# A nanobody interface built around K42

## The site and the starting nanobody

K42 gives this site its character: a basic residue in a loop of the target, beside a largely hydrophobic strand surface that includes L43, I44 and I64. The target is the putative regulatory protein ATW55_06850 from Bacillota. A binder here has to answer a positive charge and cover greasy side chains at once.

Target sequence: MNDRLIDLGYGSYVASSRILAIVNPESAPIKRLIQDAREQMKLIDATFGKKTRAVIMADSGHVILAAIEPEAVTARATQDPDKDVHKAQEAGN

The starting binder is a nanobody, numbered sequentially along the chain. Its E54, in CDR2, forms a salt bridge with the target's K42, while K31, in CDR1, brings a like charge close to it. I55 and V57 of CDR2 and F105 of CDR3 cover the hydrophobic surface.

Starting nanobody: QVQLQESGGGSVQPGGSLTLSCAASGYTFRKGVMGWFRQAPGKENEGVAAIAIEIGVTTYADSVKGRFTISRDNAKDTVYLRMNSLKPEDTAIYYCASKLYYGNFSGPYDYWGQGTQVTVSS

Backbone model:
């Protein structure tokens, strides 16, 4: 109950408490941030080969790529978790 | 190098539950992805669930979503697959697999366990 799993599309999930920011991938600074995360082995690509629509910055320094729009991720991050299909996520992440 | 050992397979009736374990070793394990795959007789290997170990981002195949849960215990270097509401179509050899580090859940995976049989029969 204290930490919701946020649906990132195409079957992927992240704990809501890990999310610091959700942004659009279109700008040069964000593209640079993505490349920096890749080089540091902190990039998680949850797009499954589809076009990146959202870039999620996590508290651990990870950058997560999702193929759903930033507003969809944001809406899910603020939504009531009673519809969460994954009840057993590791605590403390 | 990463070594993977599965356990927890067995036979259950439809609607039953099993939990698979995959014990792993290797320095880069924490930066990587651990996944469960399965192969039924005469079928291709298919991805079931995966987890990015350090951050805990998970993914599931549509066929198991809501029934299976992947989790990790980093103190034991172990990943679990809790399988609830099992169906005969879940019958397969289940393999644990690892990518040493990487930013997506798609193949290819670098290391594979030997597999554990799960049988769901009516």
């Amino acid at each position: 109950m204290n930490d919701r799993l946020i649906d990132l599309g195409y079957g992927s999930y992240v704990a809501s408490s890990r999310i610091l920011a959700i942004v659009n991938p279109e700008s040069a600074p964000i593209k640079r941030l993505i490349q920096d995360a890749r080089e540091q082995m902190k990039l998680i690509d949850a797009t499954f080969g589809k076009k990146t629509r959202a870039v999620i910055m996590a508290d651990s320094g990870h950058v997560i790529l999702a193929a759903i729009e930033p507003e969809a991720v944001t809406a899910r991050a603020t939504q009531d978790p009673d519809k969460d299909v994954h009840k057993a996520q590791e605590a403390g992440n | 190098q990463v070594q993977l050992q599965e356990s927890g397979g067995g036979s259950v009736q439809p609607g039953g539950s099993l939990t698979l374990s995959c014990a792993a070793s290797g320095y880069t394990f924490r930066k990587g992805v651990m996944g469960w795959f399965r192969q039924a007789p005469g079928k291709e290997n298919e991805g079931v669930a995966a987890i990015a170990i350090e951050i805990g981002v998970t993914t599931y195949a549509d066929s198991v979503k809501g029934r299976f849960t992947i989790s990790r215990d980093n103190a034991k270097d172990t990943v679990y697959l809790r399988m609830n509401s099992l169906k005969p179509e879940d019958t397969a050899i289940y393999y644990c697999a690892s990518k040493l580090y990487y930013g997506n859940f798609s193949g290819p995976y670098d290391y594979w366990g030997q597999g554990t049989q799960v049988t769901v029969s009516s």

The structures are models, and the direction of each change in binding is likewise a computational prediction, unconfirmed by measurement.

## CDR2 across the strand surface

The first candidate combines A52N, T58R and L100E. In the starting design, A52 only grazes the target's I44, T58 pairs backbone to backbone with Y13, and L100, in CDR3, has no steady contact. The triple variant is likely to bind the target more avidly than the starting design, and it becomes the current lead. N52 now rests against I44, and R58 reaches L5 while keeping the Y13 pairing; E100 still contacts nothing steadily. K31 also no longer sits close to K42. The long arginine chain plausibly adds contact at the edge, but the three mutations are not separated.

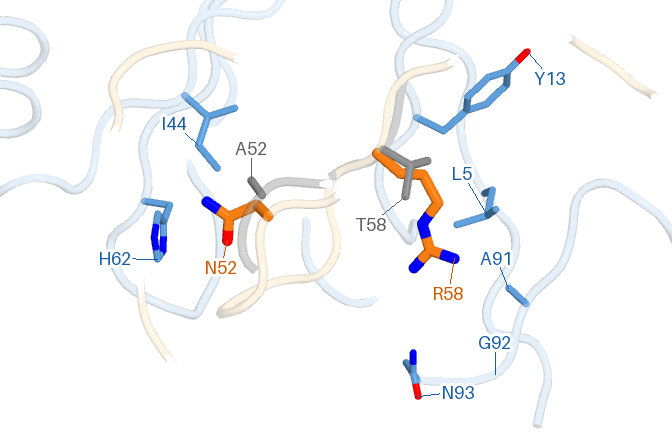
Close-up of T58R and A52N, with the old side chains in gray, the new ones in orange and the target's residues, among them L5, Y13 and I44, in blue. The close-ups each come from a single predicted structure, whose polar contacts are dashed; only those that persist from model to model count as bonds in the text.

The next candidate carries I55Y. I55 lies in CDR2 against the target's R18 and H62. The mutation is likely a severe setback, and the current lead stands. The model no longer places the binder with confidence, so contacts for Y55 cannot be read. A probable reason is that tyrosine, larger and partly polar, replaces a compact, wholly nonpolar side chain.

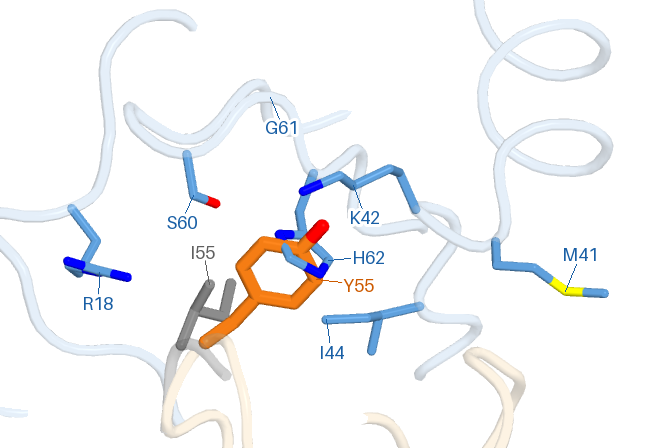
Close-up of I55Y, laid onto the earlier design's pose, with R18, I44 and H62 of the target among the residues drawn.

## The CDR3 tip and the centre of CDR2

Consider Y101P. Y101, in CDR3, lies against the target's M41. Relative to the current lead, the predicted affinity of this binder for the target is lowered, and the mutation is not kept. P101 still meets M41, and the neighbouring Y102 now does too, so the contacts do not explain the decline. Loss of the aromatic ring may contribute.

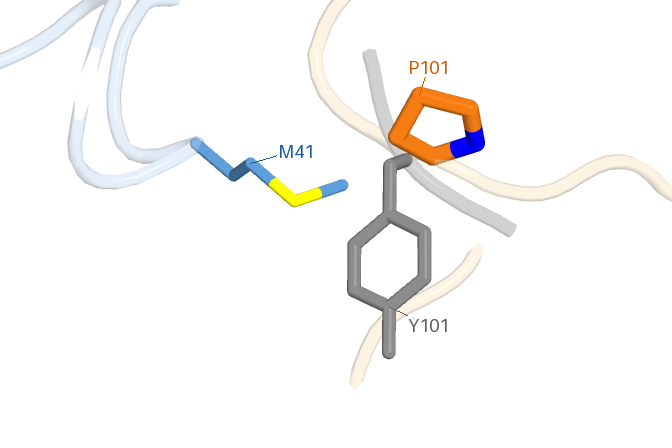
Close-up of Y101P beside the target's M41.

Another candidate joins V57F, R58Y and T59N, all in CDR2. V57 sits against V14, I44 and I64; R58 touches L5 and pairs with Y13 through the backbone; the side chain of T59 hydrogen-bonds to S12 and to the backbone of G11, and also lies against S12 and F48. This variant is likely to bind the target far less avidly than the current lead, which remains in place. F57 gains neighbours, including L8 and A46, Y58 keeps the contacts of R58, and N59 hydrogen-bonds to S12 and the backbone of Y10 and G11. Yet the whole pose shifts, and E54 loses its salt bridge with K42. The bulkier phenylalanine may force that shift, though the mutations were tested only together.

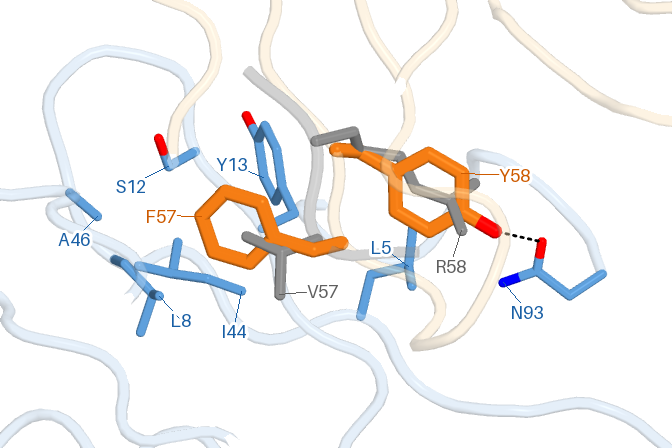
Close-up of V57F and R58Y, with L5, Y13, I44 and A46 among the target residues drawn.

## CDR1 beside K42 and H62

K31N and V33T in CDR1 are combined with S106N in CDR3. In the current lead neither K31 nor V33 has a steady contact, and S106 only brushes the target's F48. The combination is likely an improvement, and it becomes the current lead. The side chain of N31 hydrogen-bonds to H62 and to the backbone of M41. T33 remains without steady contact, N106 is as marginal as S106 was, and I55 now also touches A58. Replacing a positive charge near K42 with a neutral, polar amide probably helps, although the shares of the three mutations are unknown.

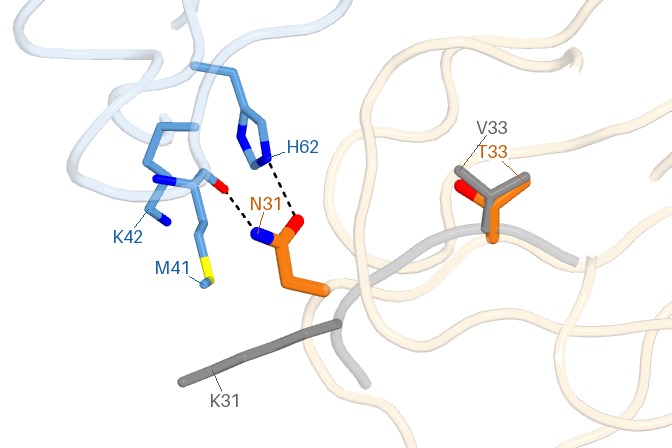
Close-up of K31N and V33T, with M41, K42 and H62 of the target.

Consider I55K, V57F and Y101W together. I55 touches R18, A58 and H62; V57 covers V14, I44 and I64; Y101 lies against M41. Relative to the current lead, the predicted affinity of this binder for the target is greatly lowered, and none of the three is retained. No reliable placement emerges, so the new contacts are unknown. Lysine at position 55 would put a positive charge near R18, a plausible contributor that cannot be isolated here.

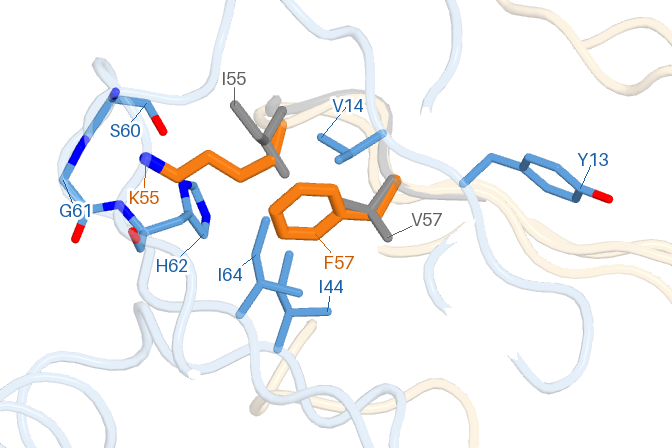
Close-up of I55K and V57F, laid onto the earlier design's pose, with I44, H62 and I64 among the target residues drawn.

## From the D45 side to the L5 edge

N104F changes a CDR3 residue that only skims the target's D45. This variant is likely to bind the target less avidly than the current lead, which is unchanged. F104 settles against I44, A46 and F48, a visible gain in hydrophobic contact, so the modelled contacts do not account for the loss.

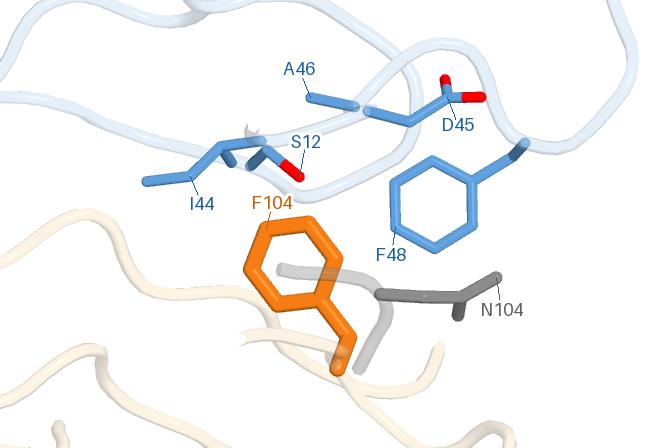
Close-up of N104F, with the old binder laid onto the new pose and I44, D45, A46 and F48 of the target among the residues drawn.

R58T alters the CDR2 residue that touches L5 and pairs with Y13 through the backbone. The mutation is likely a setback, and R58 stays. T58 keeps the backbone pairing but loses L5, and the adjacent T59 no longer rests against S12. Threonine is probably too short to cover L5. Here arginine is compared with threonine directly, and the prediction favors arginine.

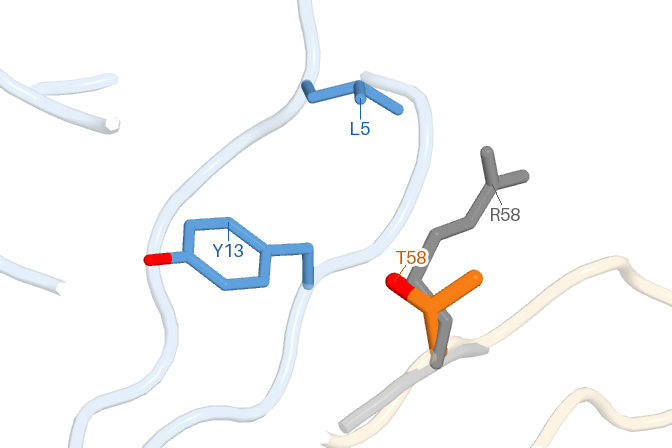
Close-up of R58T, with L5 and Y13 of the target.

Consider E54Y, V57W and R58N, again in CDR2. E54 bridges to K42 and lies against H62, V57 covers V14, I44 and I64, and R58 holds L5 and Y13. Relative to the current lead, the predicted affinity of this binder for the target is lowered by a wide margin, and the lead does not change. The model gives no dependable position for the new side chains. Tyrosine cannot supply the negative charge that faces K42, which may be part of the cause.

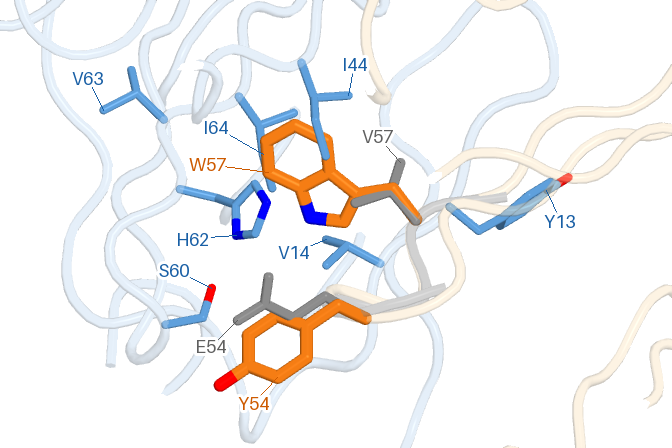
Close-up of V57W and E54Y, laid onto the earlier design's pose, with I44, H62 and I64 among the target residues drawn.

## CDR2 and CDR3 together on the hydrophobic surface

V57A is joined by Y101I and F105L in CDR3. V57 covers V14, I44 and I64, Y101 meets M41, and F105 lies against I44 and F48. The candidate is likely to bind the target far less avidly than the current lead, which carries on. The binder's placement becomes uncertain. Alanine offers less nonpolar surface, and both CDR3 mutations remove an aromatic ring; any of these could matter.

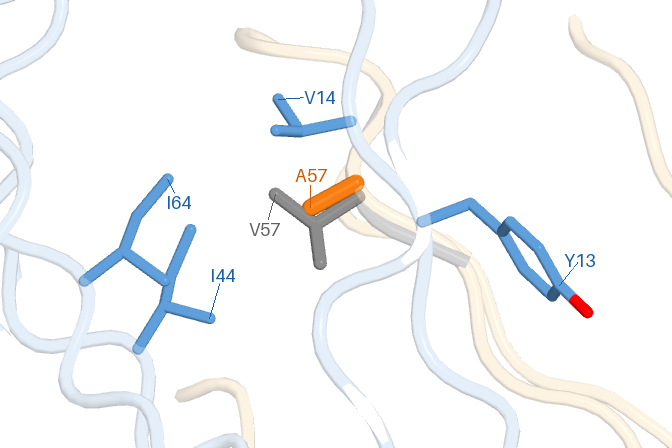
Close-up of V57A, with Y13, V14, I44 and I64 of the target.

R58L, Y101V and G103W come next. R58 touches L5 and pairs with Y13, Y101 meets M41, and G103, in CDR3, pairs backbone to backbone with D45. Together they are likely a setback, and none is adopted. L58 and W103 keep their backbone pairings, and W103 adds I44, while the backbone of I55 gains a hydrogen bond to R18. However, L58 loses L5 and V101 hardly reaches M41. Those smaller side chains may cost more than tryptophan returns.

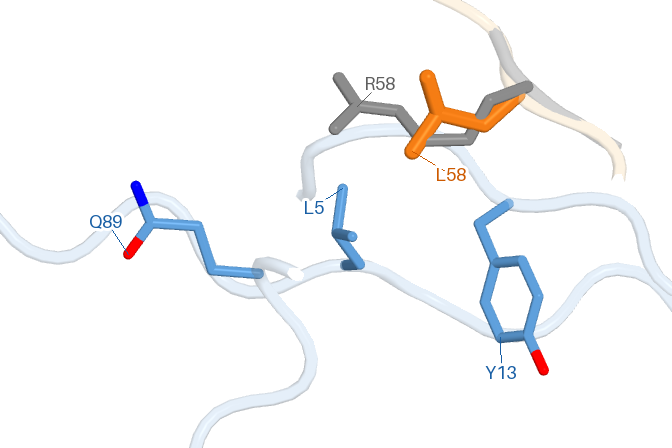
Close-up of R58L, with L5, Y13 and Q89 of the target.

Consider G56S, T59K and G103A. G56 makes only marginal contact with Y13; T59 hydrogen-bonds to S12 and the backbone of G11, and touches S12 and F48; G103 pairs with D45. Relative to the current lead, the predicted affinity of this binder for the target is strongly lowered, and the lead is kept. S56 changes little, and A103 retains its pairing and adds L43. K59 bonds to the backbone of Y10 and touches G11 and F48, but gives up S12. A long, charged chain probably suits this spot less well than a small hydroxyl, though the mutations are not separated.

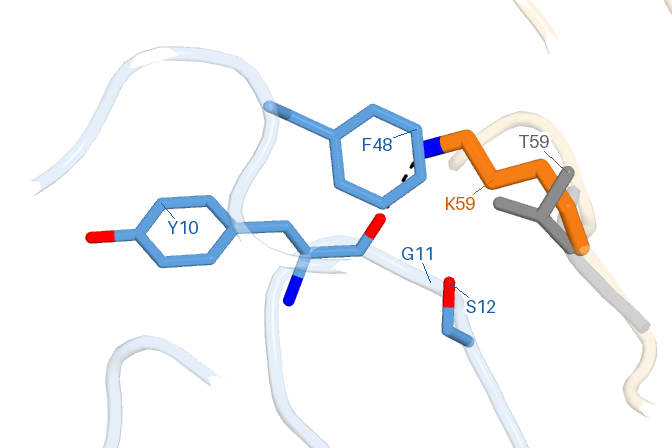
Close-up of T59K, with Y10, G11, S12 and F48 of the target.

V57S, Y101F and N106I are combined next. V57 covers V14, I44 and I64, Y101 meets M41, and N106 only brushes F48. This variant is likely to bind the target much less avidly than the current lead, which is retained. Its pose is not trustworthy. Serine puts a small polar group against a nonpolar surface, a likely but unisolated handicap.

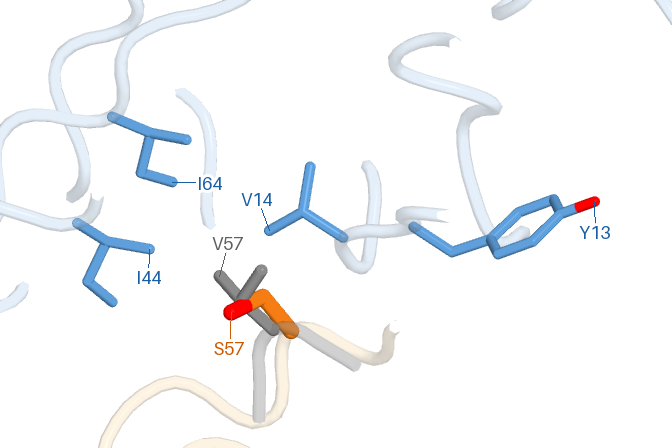
Close-up of V57S, laid onto the earlier design's pose, with Y13, V14, I44 and I64 of the target.

A further candidate brings together I55S, Y101F and F105L. I55 touches R18, A58 and H62, Y101 meets M41, and F105 lies against I44 and F48. The combination is likely a heavy setback and is dropped. Again the binder cannot be placed confidently. Serine lacks the nonpolar bulk of isoleucine, which may weigh most, but the test cannot show it.

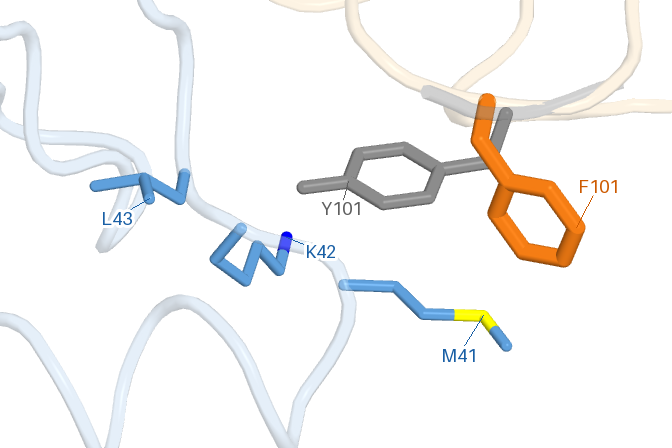
Close-up of Y101F, laid onto the earlier design's pose, with M41, K42 and L43 of the target.

## The CDR3 rim and the I55 contact

Consider Y102S. Y102, in CDR3, has no steady contact with the target. Relative to the current lead, the predicted affinity of this binder for the target is raised, and the mutation is carried forward. S102 touches nothing steadily either, but neighbouring Y101 now reaches L43 as well as M41. The smaller side chain may leave Y101 freer to settle, an indirect effect at most.

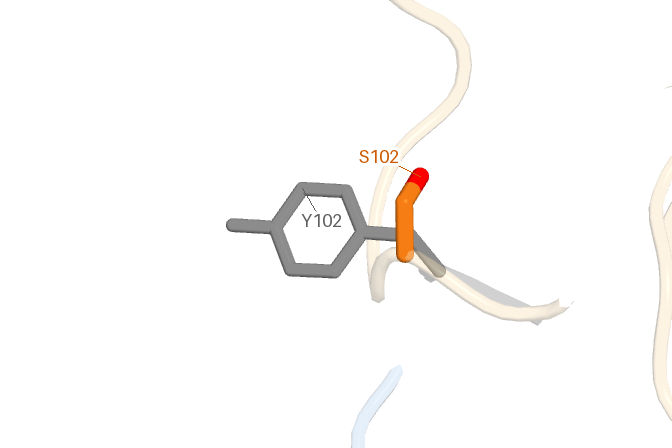
Close-up of Y102S, where no target residue is close enough to be drawn.

I55H returns to the centre of CDR2, where I55 now touches R18, I44, A58 and H62. This variant is likely to bind the target far less avidly than the current lead, which is left as it was. No secure pose is found. Histidine is aromatic, but more polar than isoleucine, and that probably suits this largely nonpolar contact poorly.

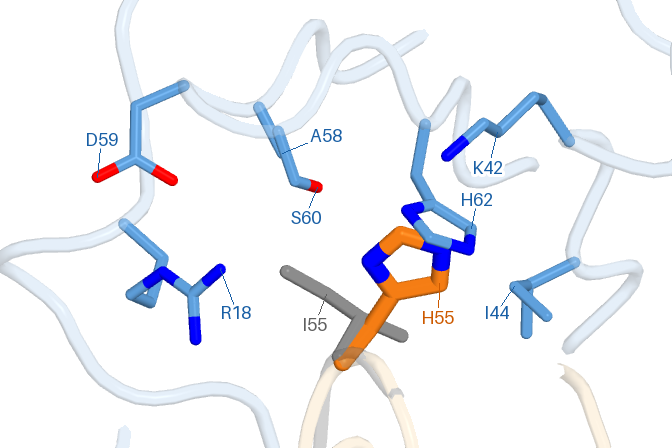
Close-up of I55H, laid onto the earlier design's pose, with R18, I44, A58 and H62 among the target residues drawn.

The overall best design is therefore the lead that gained Y102S, which also carries K31N, V33T, A52N, T58R, L100E and S106N. It is predicted to bind far better than the starting nanobody.

Final nanobody: QVQLQESGGGSVQPGGSLTLSCAASGYTFRNGTMGWFRQAPGKENEGVAAINIEIGVRTYADSVKGRFTISRDNAKDTVYLRMNSLKPEDTAIYYCASKEYSGNFNGPYDYWGQGTQVTVSS

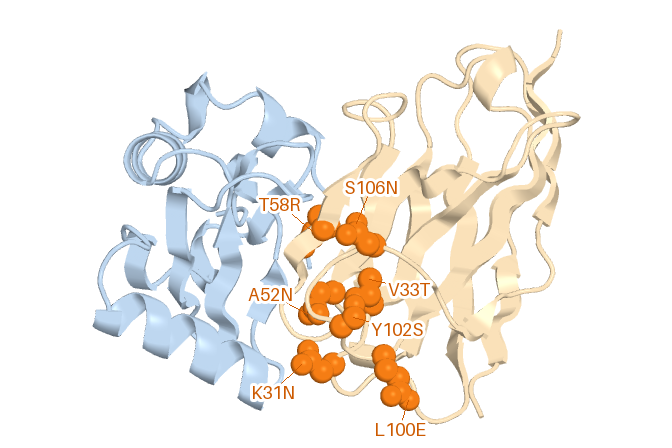
The whole final complex, with the target in pale blue, the binder in pale orange and the side chains that differ from the start as orange spheres.

## What this target wants from a binder

The predictions favor a compact, nonpolar residue at position 55: tyrosine and histidine each fail alone, and lysine and serine fail in combinations. Valine at 57 seems similarly suited to V14, I44 and I64, since larger, smaller and polar replacements all accompany large losses, though never alone.

Around this core, the predictions favor a negative charge at 54 to meet K42, a neutral, polar asparagine at 31, and arginine at 58 to reach L5. Only the last is supported by a direct swap. Threonine at 59 appears well matched to G11 and S12, but its replacements were tested only in company.

In CDR3, tyrosine at 101 is favored over proline directly and over other residues only in combinations. Phenylalanine at 105 looks useful against I44 and F48, with the same reservation. The backbone pairing of G103 with D45 survives substitution, so it does not by itself secure good binding. A small residue at 102 is preferred to tyrosine.

What to avoid is a positive charge near K42 or R18, polar groups against the hydrophobic strand, and bulk added merely to gain contact. N104F and the combination containing V57F both touch more hydrophobic surface, yet both are predicted to bind less well.